A proline, its side chain closed into a small nonpolar ring, sits in a helix at the site where a nanobody meets its target, a LysR family transcriptional regulator from Bacillota. Every structure and binding effect described here is computed, and none has been measured.

Target sequence: MELNQLEYFRTLAQIQHFTQAAKELHITQPALSLSIAKLEDELGVSLFERQGRKVCLNRYGEIFLKRIETALIEIEKGKQELLEELNPV

Starting nanobody: QVQLVETGGGLVQPGGSLRLSCTASGFIDDDDLMTWYRQAPGKQRELVAVIDYSGIDTNYTDSVRGRFTISRDNTKNMVYLQMNSLKPEDTAVYYCNVMYGESWGQGTQVTVSS

A model of the two together, with the target as the first chain:
């Protein structure tokens, strides 16, 4: 499981469109879809479902996103605390 | 509703080549990604290759990169998978679909054996 896969998952969950999410992430749509597929293979479940032109979280995706949002925030807090230690005010 | 028909599978020796074809009919949005998946016995279905609507952007799982090529012909509503340098571990039923499509075709069997 890669940190980029989790960030891509969060962005796709927010934007709900491969084209727009890939553009936001500065990657191609096939690269985004493959990254999400690798994450889903590791988890053993799909996280999204197709609804017309949208890709939406399914129930498993909703459960996972709640935890991943918190985890990514904690990682960012850890990074920020190290930067503050190196550059104290 | 998307309907999918896969053809072109068969029995080949290691190092051989096959070209799979997928006829896709029904509604396919120009934001939809077309994919090839494969499923070996006792394993879950895995994504093999992805192509965007324009046919310009592609990507592949690492185990097939450099050996397989996905392509499409939108005038014929066809998606293809050219498989070169085939290995026994490529033995599987191959399926095409839109990304997160709910309907699956019958698939086409690829068997790589001496």
């Amino acid at each position: 499981m890669e940190l980029n896969q989790l960030e891509y998952f969060r962005t796709l969950a927010q934007i709900q469109h491969f084209t727009q999410a890939a553009k936001e992430l500065h990657i191609t749509q096939p690269a985004l879809s493959l990254s999400i597929a690798k994450l889903e293979d590791e988890l053993g479940v799909s996280l999204f479902e197709r609804q017309g032109r949208k890709v939406c979280l399914n129930r498993y995706g909703e459960i996972f996103l709640k935890r991943i949002e918190t985890a990514l925030i904690e990682i960012e807090k850890g990074k920020q605390e190290l930067l503050e230690e190196l550059n104290p005010v | 509703q998307v309907q999918l028909v896969e053809t072109g599978g068969g029995l080949v020796q290691p190092g051989g080549s096959l070209r799979l074809s997928c006829t896709a009919s029904g509604f396919i949005d120009d934001d939809d990604l077309m994919t090839w998946y494969r499923q070996a016995p006792g394993k879950q279905r895995e994504l093999v290759a992805v192509i965007d609507y324009s046919g310009i952007d592609t990507n592949y799982t690492d185990s097939v990169r450099g050996r397989f090529t996905i392509s499409r012909d939108n005038t014929k509503n066809m998606v293809y998978l050219q498989m070169n340098s085939l290995k026994p571990e490529d033995t599987a039923v191959y399926y095409c679909n839109v990304m997160y499509g709910e309907s699956w075709g019958q698939g086409t069997q690829v068997t790589v054996s001496s």

Numbering runs sequentially along each chain and follows no antibody scheme. The proline is target P30, and the binder's CDR2 gathers around it. CDR1 reaches target F18, T19, Q29, R50 and R53, CDR3 meets a patch running from F18 to V55, and the framework lies along L34, A37 and K38. Every mutation is made in the binder, on the best design so far, called the baseline.

Does binding rise after V50W in CDR2? No, it is predicted to fall sharply. The valine rests against target P30, whereas with tryptophan the complex has no reliable modelled arrangement. The large indole probably cannot fit so near the helix.

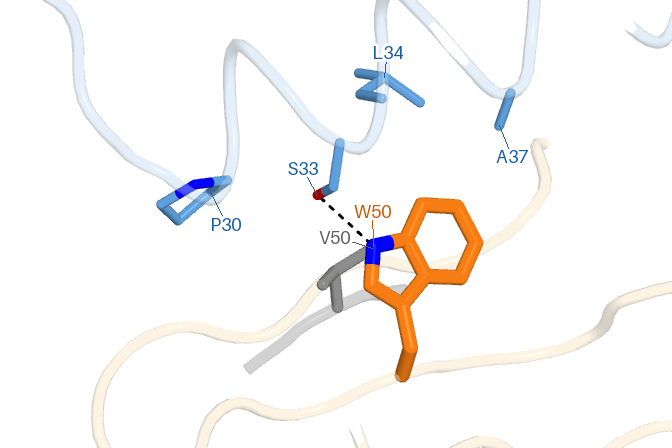
V50W beside target P30, S33, L34 and A37, with the old side chain in gray, the new one in orange and target residues in blue. The close-ups each come from a single predicted structure, whose polar contacts are dashed; the discussion ignores those that don't recur across predictions.

Is the design with D31Q in CDR1 and G101D in CDR3 a tighter or a looser binder than the baseline? Looser, by prediction. Position 31 trades a hydrogen bond to target T19 for one to H17. Position 101, which only grazes target R50 as glycine, forms a salt bridge with it as aspartate. Either mutation could be responsible, but a new salt bridge evidently does not guarantee a gain.

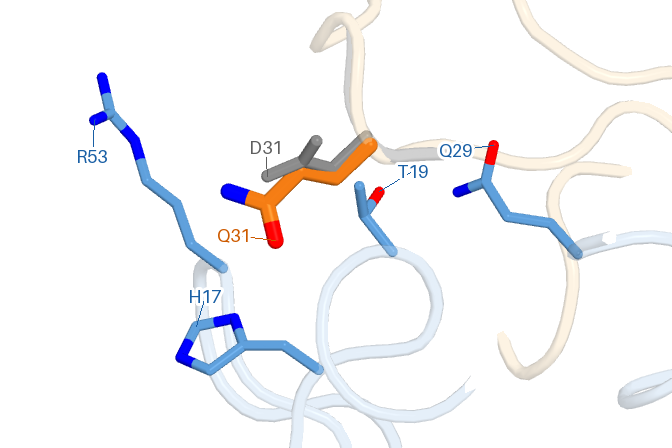
D31Q with target H17, T19, Q29 and R53.

Is L33F in CDR1, together with D57F in CDR2, an improvement? No, the computed binding is on par. Binder F33 keeps the leucine's contacts with target F18 and Q29 but exchanges P30 for S33, while F57 lies against T28 and P30 as the aspartate does. Binder M99 gains target I36 and A37, but other contacts go, including binder D31's hydrogen bond to T19. Gains and losses may cancel.

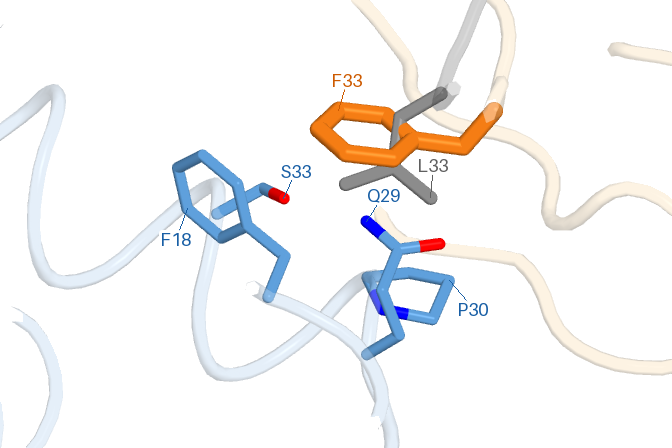
L33F with target F18, Q29, P30 and S33.

Before N59D in CDR2 goes on the order sheet, does it hurt binding? No, it is predicted to help, and this design becomes the baseline. Both side chains touch target P30, A31 and L34. Elsewhere, binder Y100 loses target R50, and binder R65 comes near the similarly charged target K38. Neither shift looks helpful, so the contacts leave the gain unexplained.

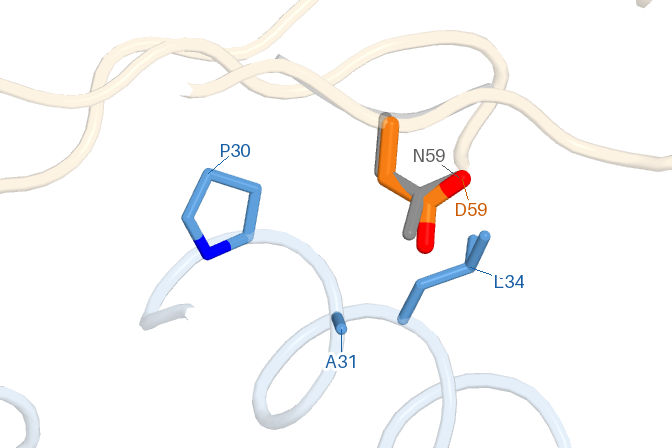
N59D with target P30, A31 and L34.

Would the nanobody bind better or worse after D30E in CDR1? Neither; it is expected to be similar, so D30 stays. Neither acid holds a lasting contact with the target, and a slightly longer side chain of the same charge presumably has little to alter.

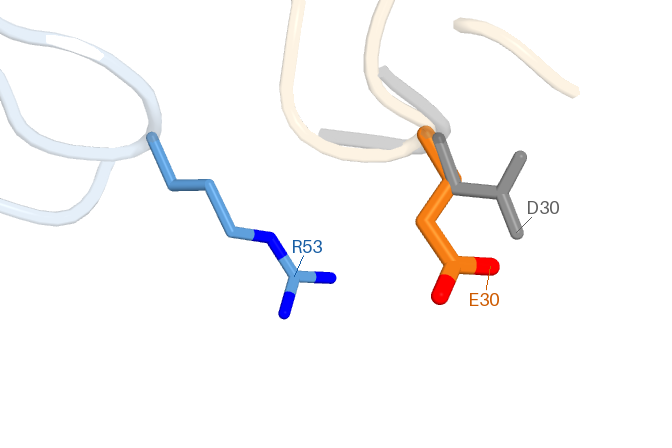
D30E with target R53.

Does V50L raise binding? No, modelled binding falls. The leucine leaves target P30 for S33 and L34, while binder L33, L47 and D59 lose target F18, L34 and A31 respectively. New backbone hydrogen bonds to target Q29 and R50 do not make up the difference. Taken with the tryptophan result, this suggests that position 50 has little room for more than valine.

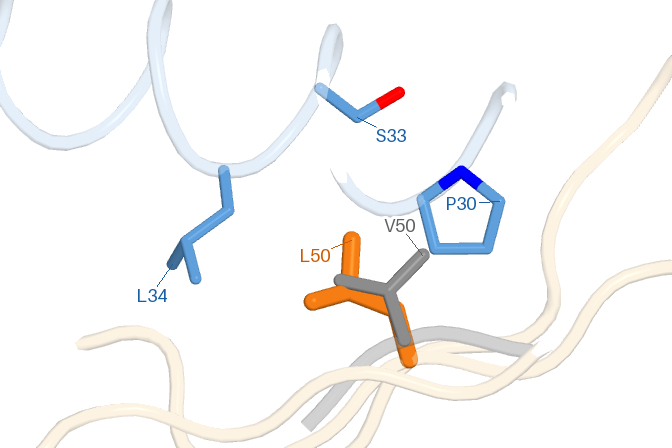
V50L with target P30, S33 and L34.

Do D29G in CDR1 and V98Q in CDR3 make a tighter or a looser binder? Neither; predicted affinity matches the baseline, and the pair is left behind. Glycine gives up most of the aspartate's contact with target R53, and glutamine lies against target R50 as valine does. Binder M99 gains a backbone hydrogen bond to R50, while binder D32 loses its salt bridge there. The two mutations may each be harmless, or they may offset each other.

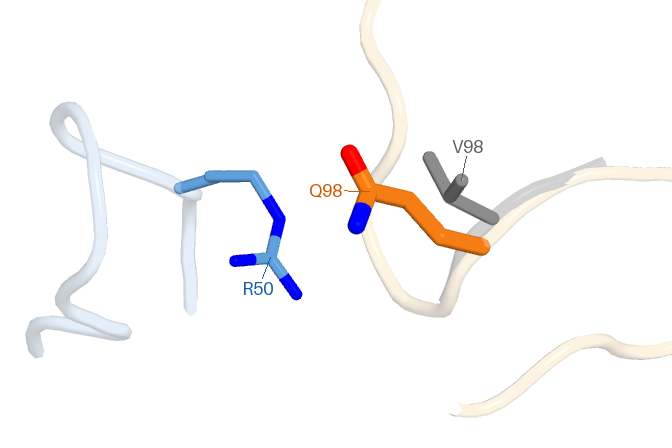
V98Q with target R50.

Is the CDR3 pair V98N and Y100K an improvement? No, it is a large predicted step backward. In the baseline, V98 touches target R50, and Y100 nestles among target F18, E40, F48 and V55, hydrogen bonding to E40. After the mutations, no dependable binding position emerges. Losing the aromatic ring is a plausible cause, though this design cannot separate the two changes.

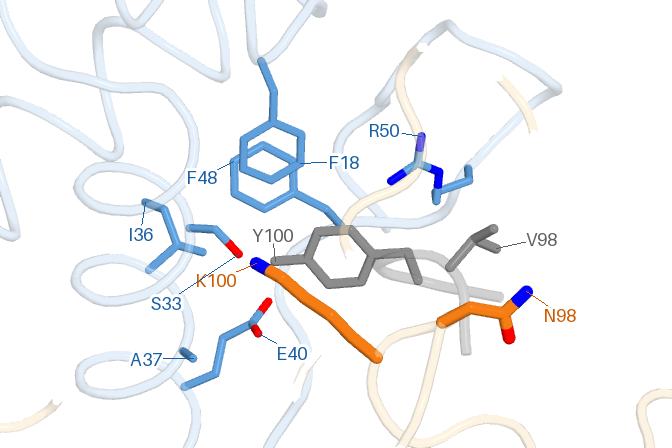
Y100K and V98N with target F18, S33, I36, A37, E40, F48 and R50.

Does D57F on its own hurt binding? Yes, computed binding suffers badly. The ring touches target T28 and P30 just as the aspartate does, and binder L47 loses target L34 while Y100 regains R50. These small shifts do not account for the drop. The same mutation is tolerated alongside L33F when position 59 is asparagine, so its cost seems to depend on the rest of the binder.

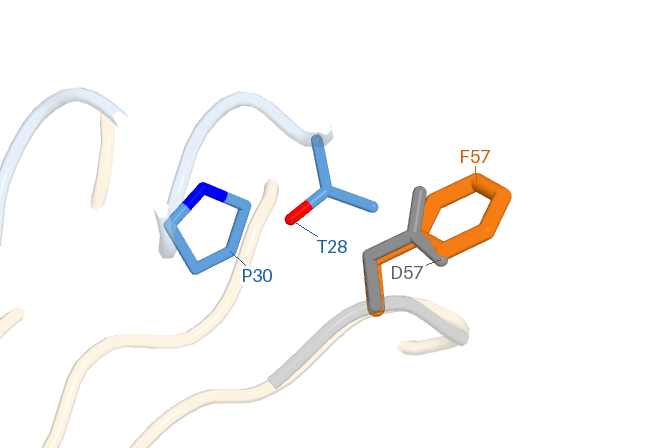
D57F with target T28 and P30.

Would binding be better or worse after L33S? Better, according to the prediction, and the mutation joins the baseline. Leucine presses against target F18, Q29 and P30, whereas serine hydrogen bonds to Q29. Binder L47 loses target L34, but V50 reaches target S33, and M99 gains A37 and a backbone hydrogen bond to R50. A smaller side chain may let the neighbouring loops settle against the target.

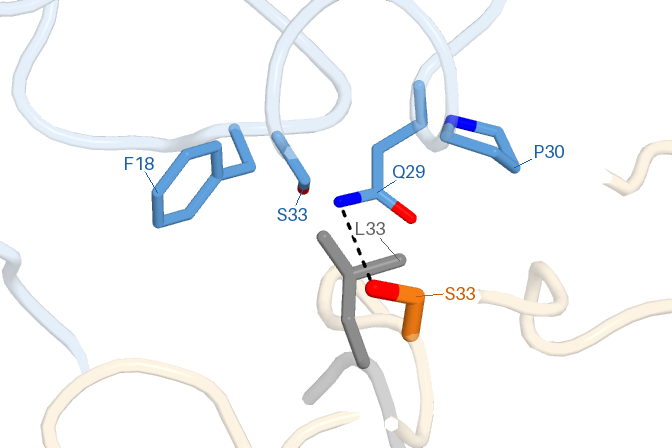
L33S with target F18, Q29, P30 and S33.

Does binding rise after D31Y? No, it stays flat in the prediction, and D31 is kept. The aspartate touches target T19, while the tyrosine lies against target R53 instead. Aromatic rings pair well with arginine, so one contact may simply stand in for the other.

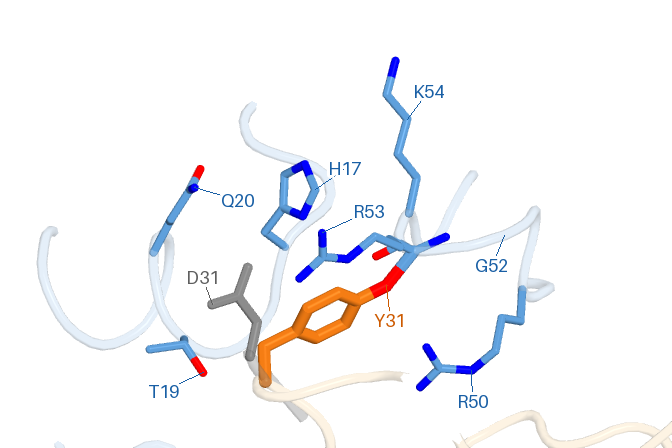
D31Y with nearby target residues, including H17, T19, R50 and R53.

Is the I51W design, mutated in CDR2, tighter or looser than the baseline? Much looser, as modelled. Isoleucine only brushes target P30, and tryptophan makes no persistent target contact. Binder L47 and V50 gain target L34, and M99 loses A37, which hardly explains so large a loss. This position commonly faces a nanobody's core, so the extra bulk may distort the loop from behind.

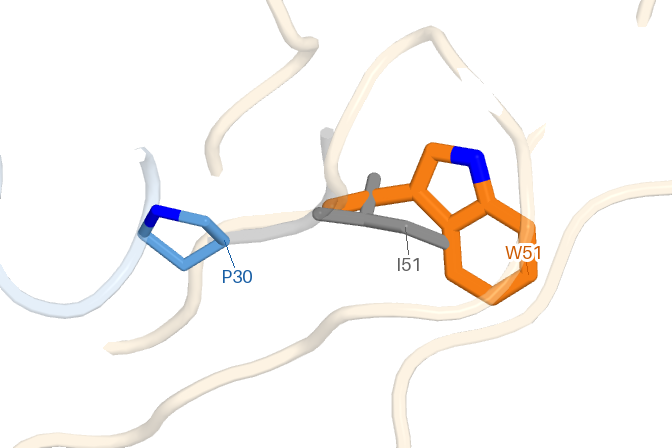
I51W with target P30.

Are S33G and V98Q together an improvement? Yes, a predicted improvement, and both enter the baseline. Glycine gives up the serine's hydrogen bond to target Q29, but neighbouring binder D32 now bonds to Q29 through the backbone and touches target F18. Q98 rests on target R50, which the valine only skims in this background. Glycine may let CDR1 come closer, or the longer glutamine may supply the gain; neither can be credited alone.

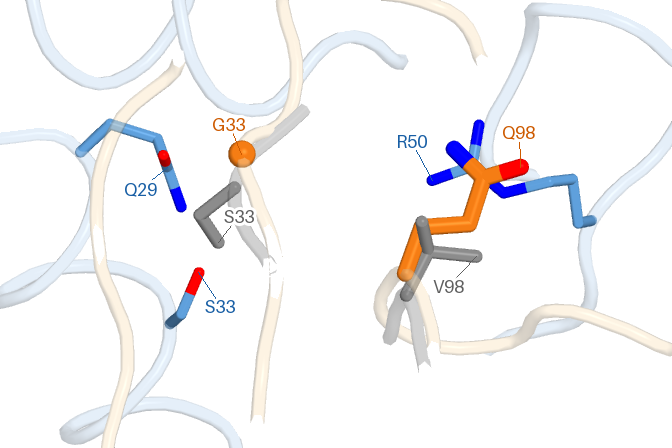
S33G and V98Q with target Q29, S33 and R50.

Does E102D in CDR3 hurt binding? No, it is expected to be essentially neutral, and E102 remains. Glutamate just reaches target R50, and the shorter aspartate has no regular contact. So faint an interaction probably contributes little.

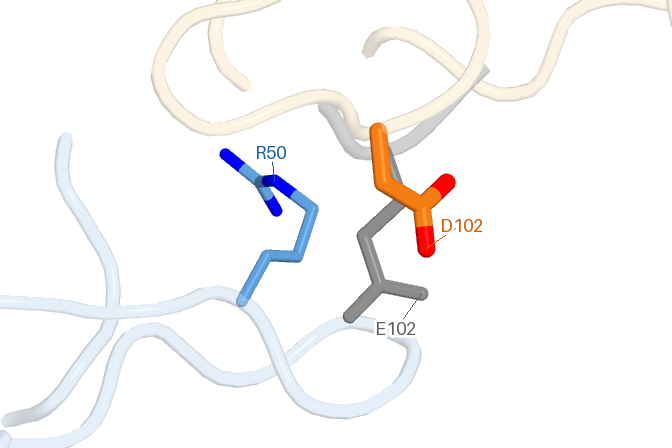
E102D with target R50.

Would binding be better or worse after the reversal D59N? Neither; the prediction is similar, and D59 stays. Both residues touch target P30 and L34. The earlier advantage of aspartate does not show now that positions 33 and 98 have changed, a reminder that a gain can belong to one background.

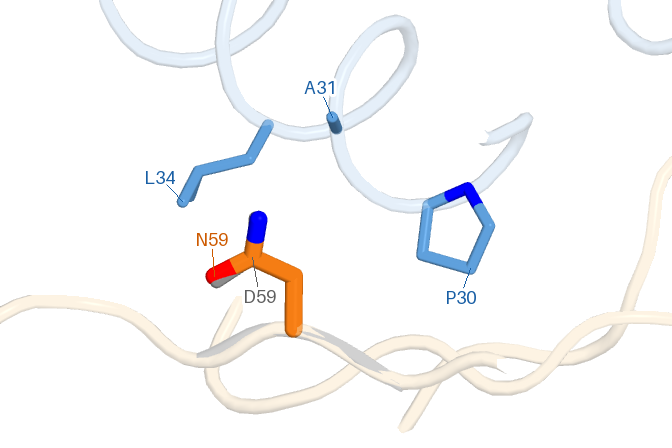
D59N with target P30, A31 and L34.

Does binding rise after D57T? No, computed binding holds level, so the baseline keeps D57. Threonine preserves the contacts with target T28 and P30, and binder L47 regains target L34. The negative charge appears dispensable here when another small polar residue takes its place.

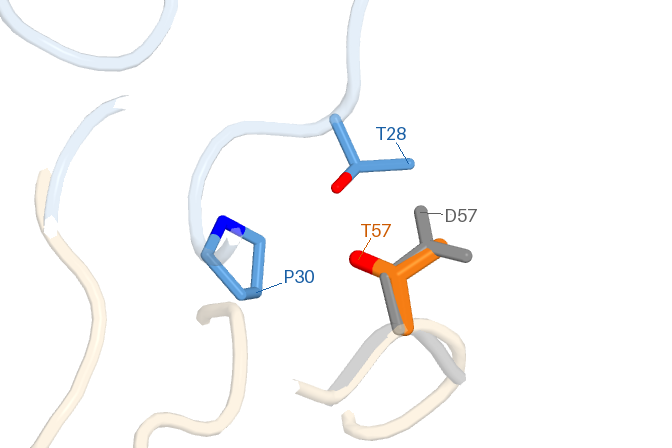
D57T with target T28 and P30.

Is the Y100R design tighter or looser? Far looser, by prediction. Tyrosine contacts target F18, E40, F48, E49, R50 and V55 and hydrogen bonds to E40. Arginine keeps F18, forms a salt bridge with E40 and hydrogen bonds to target S46, but abandons the rest, and binder M99 loses target I36 and A37. As the design containing lysine also suggests, a charge matched to E40 seems a poor substitute for a ring that fills this partly nonpolar patch.

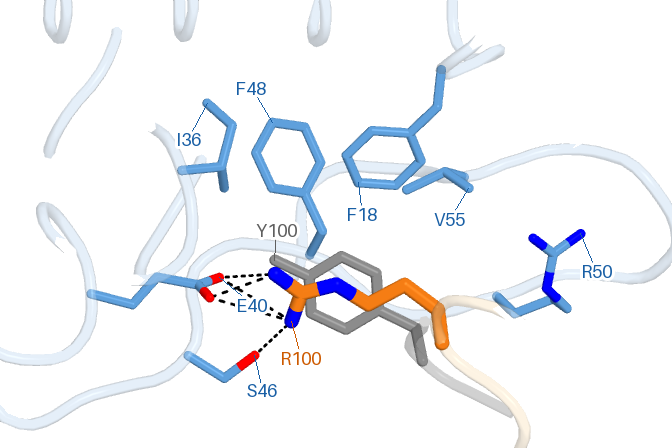
Y100R with target F18, I36, E40, S46, F48, R50 and V55.

The best design overall is the one made by S33G and V98Q, which differs from the start by L33G, N59D and V98Q. It is predicted to bind far better than the starting nanobody, and its interface is modelled with confidence.

Final nanobody: QVQLVETGGGLVQPGGSLRLSCTASGFIDDDDGMTWYRQAPGKQRELVAVIDYSGIDTDYTDSVRGRFTISRDNTKNMVYLQMNSLKPEDTAVYYCNQMYGESWGQGTQVTVSS

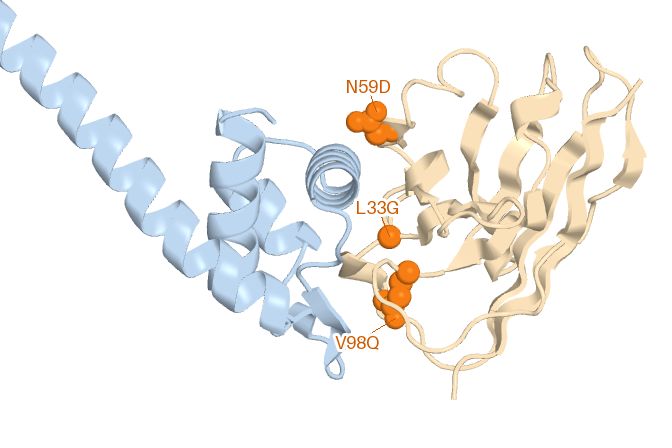
The whole final complex, with the target in pale blue, the binder in pale orange and side chains that differ from the start as orange spheres.

For this target, the predictions favor a binder anchored by CDR3, with tyrosine at position 100 against target F18, F48 and V55 and hydrogen bonded to E40. Beside it, the favored design has M99 across target F18, S33, I36 and A37, and Q98 on R50, although methionine is never varied and glutamine never tested alone. Around target P30 the predictions favor compact side chains: valine at binder position 50, aspartate or threonine at 57, and aspartate or asparagine at 59. Near target Q29 they favor a very small residue at binder position 33, either serine or, with Q98, glycine. Binder D29 and D32 form salt bridges with target R53 and R50, though neither is shown to be essential, and positions 30, 31 and 102 tolerate some change.

The predictions disfavor added bulk at binder positions 50 and 51, phenylalanine on its own at 57, and a positive side chain in place of Y100. On this surface they tend to reward a close fit over an extra salt bridge.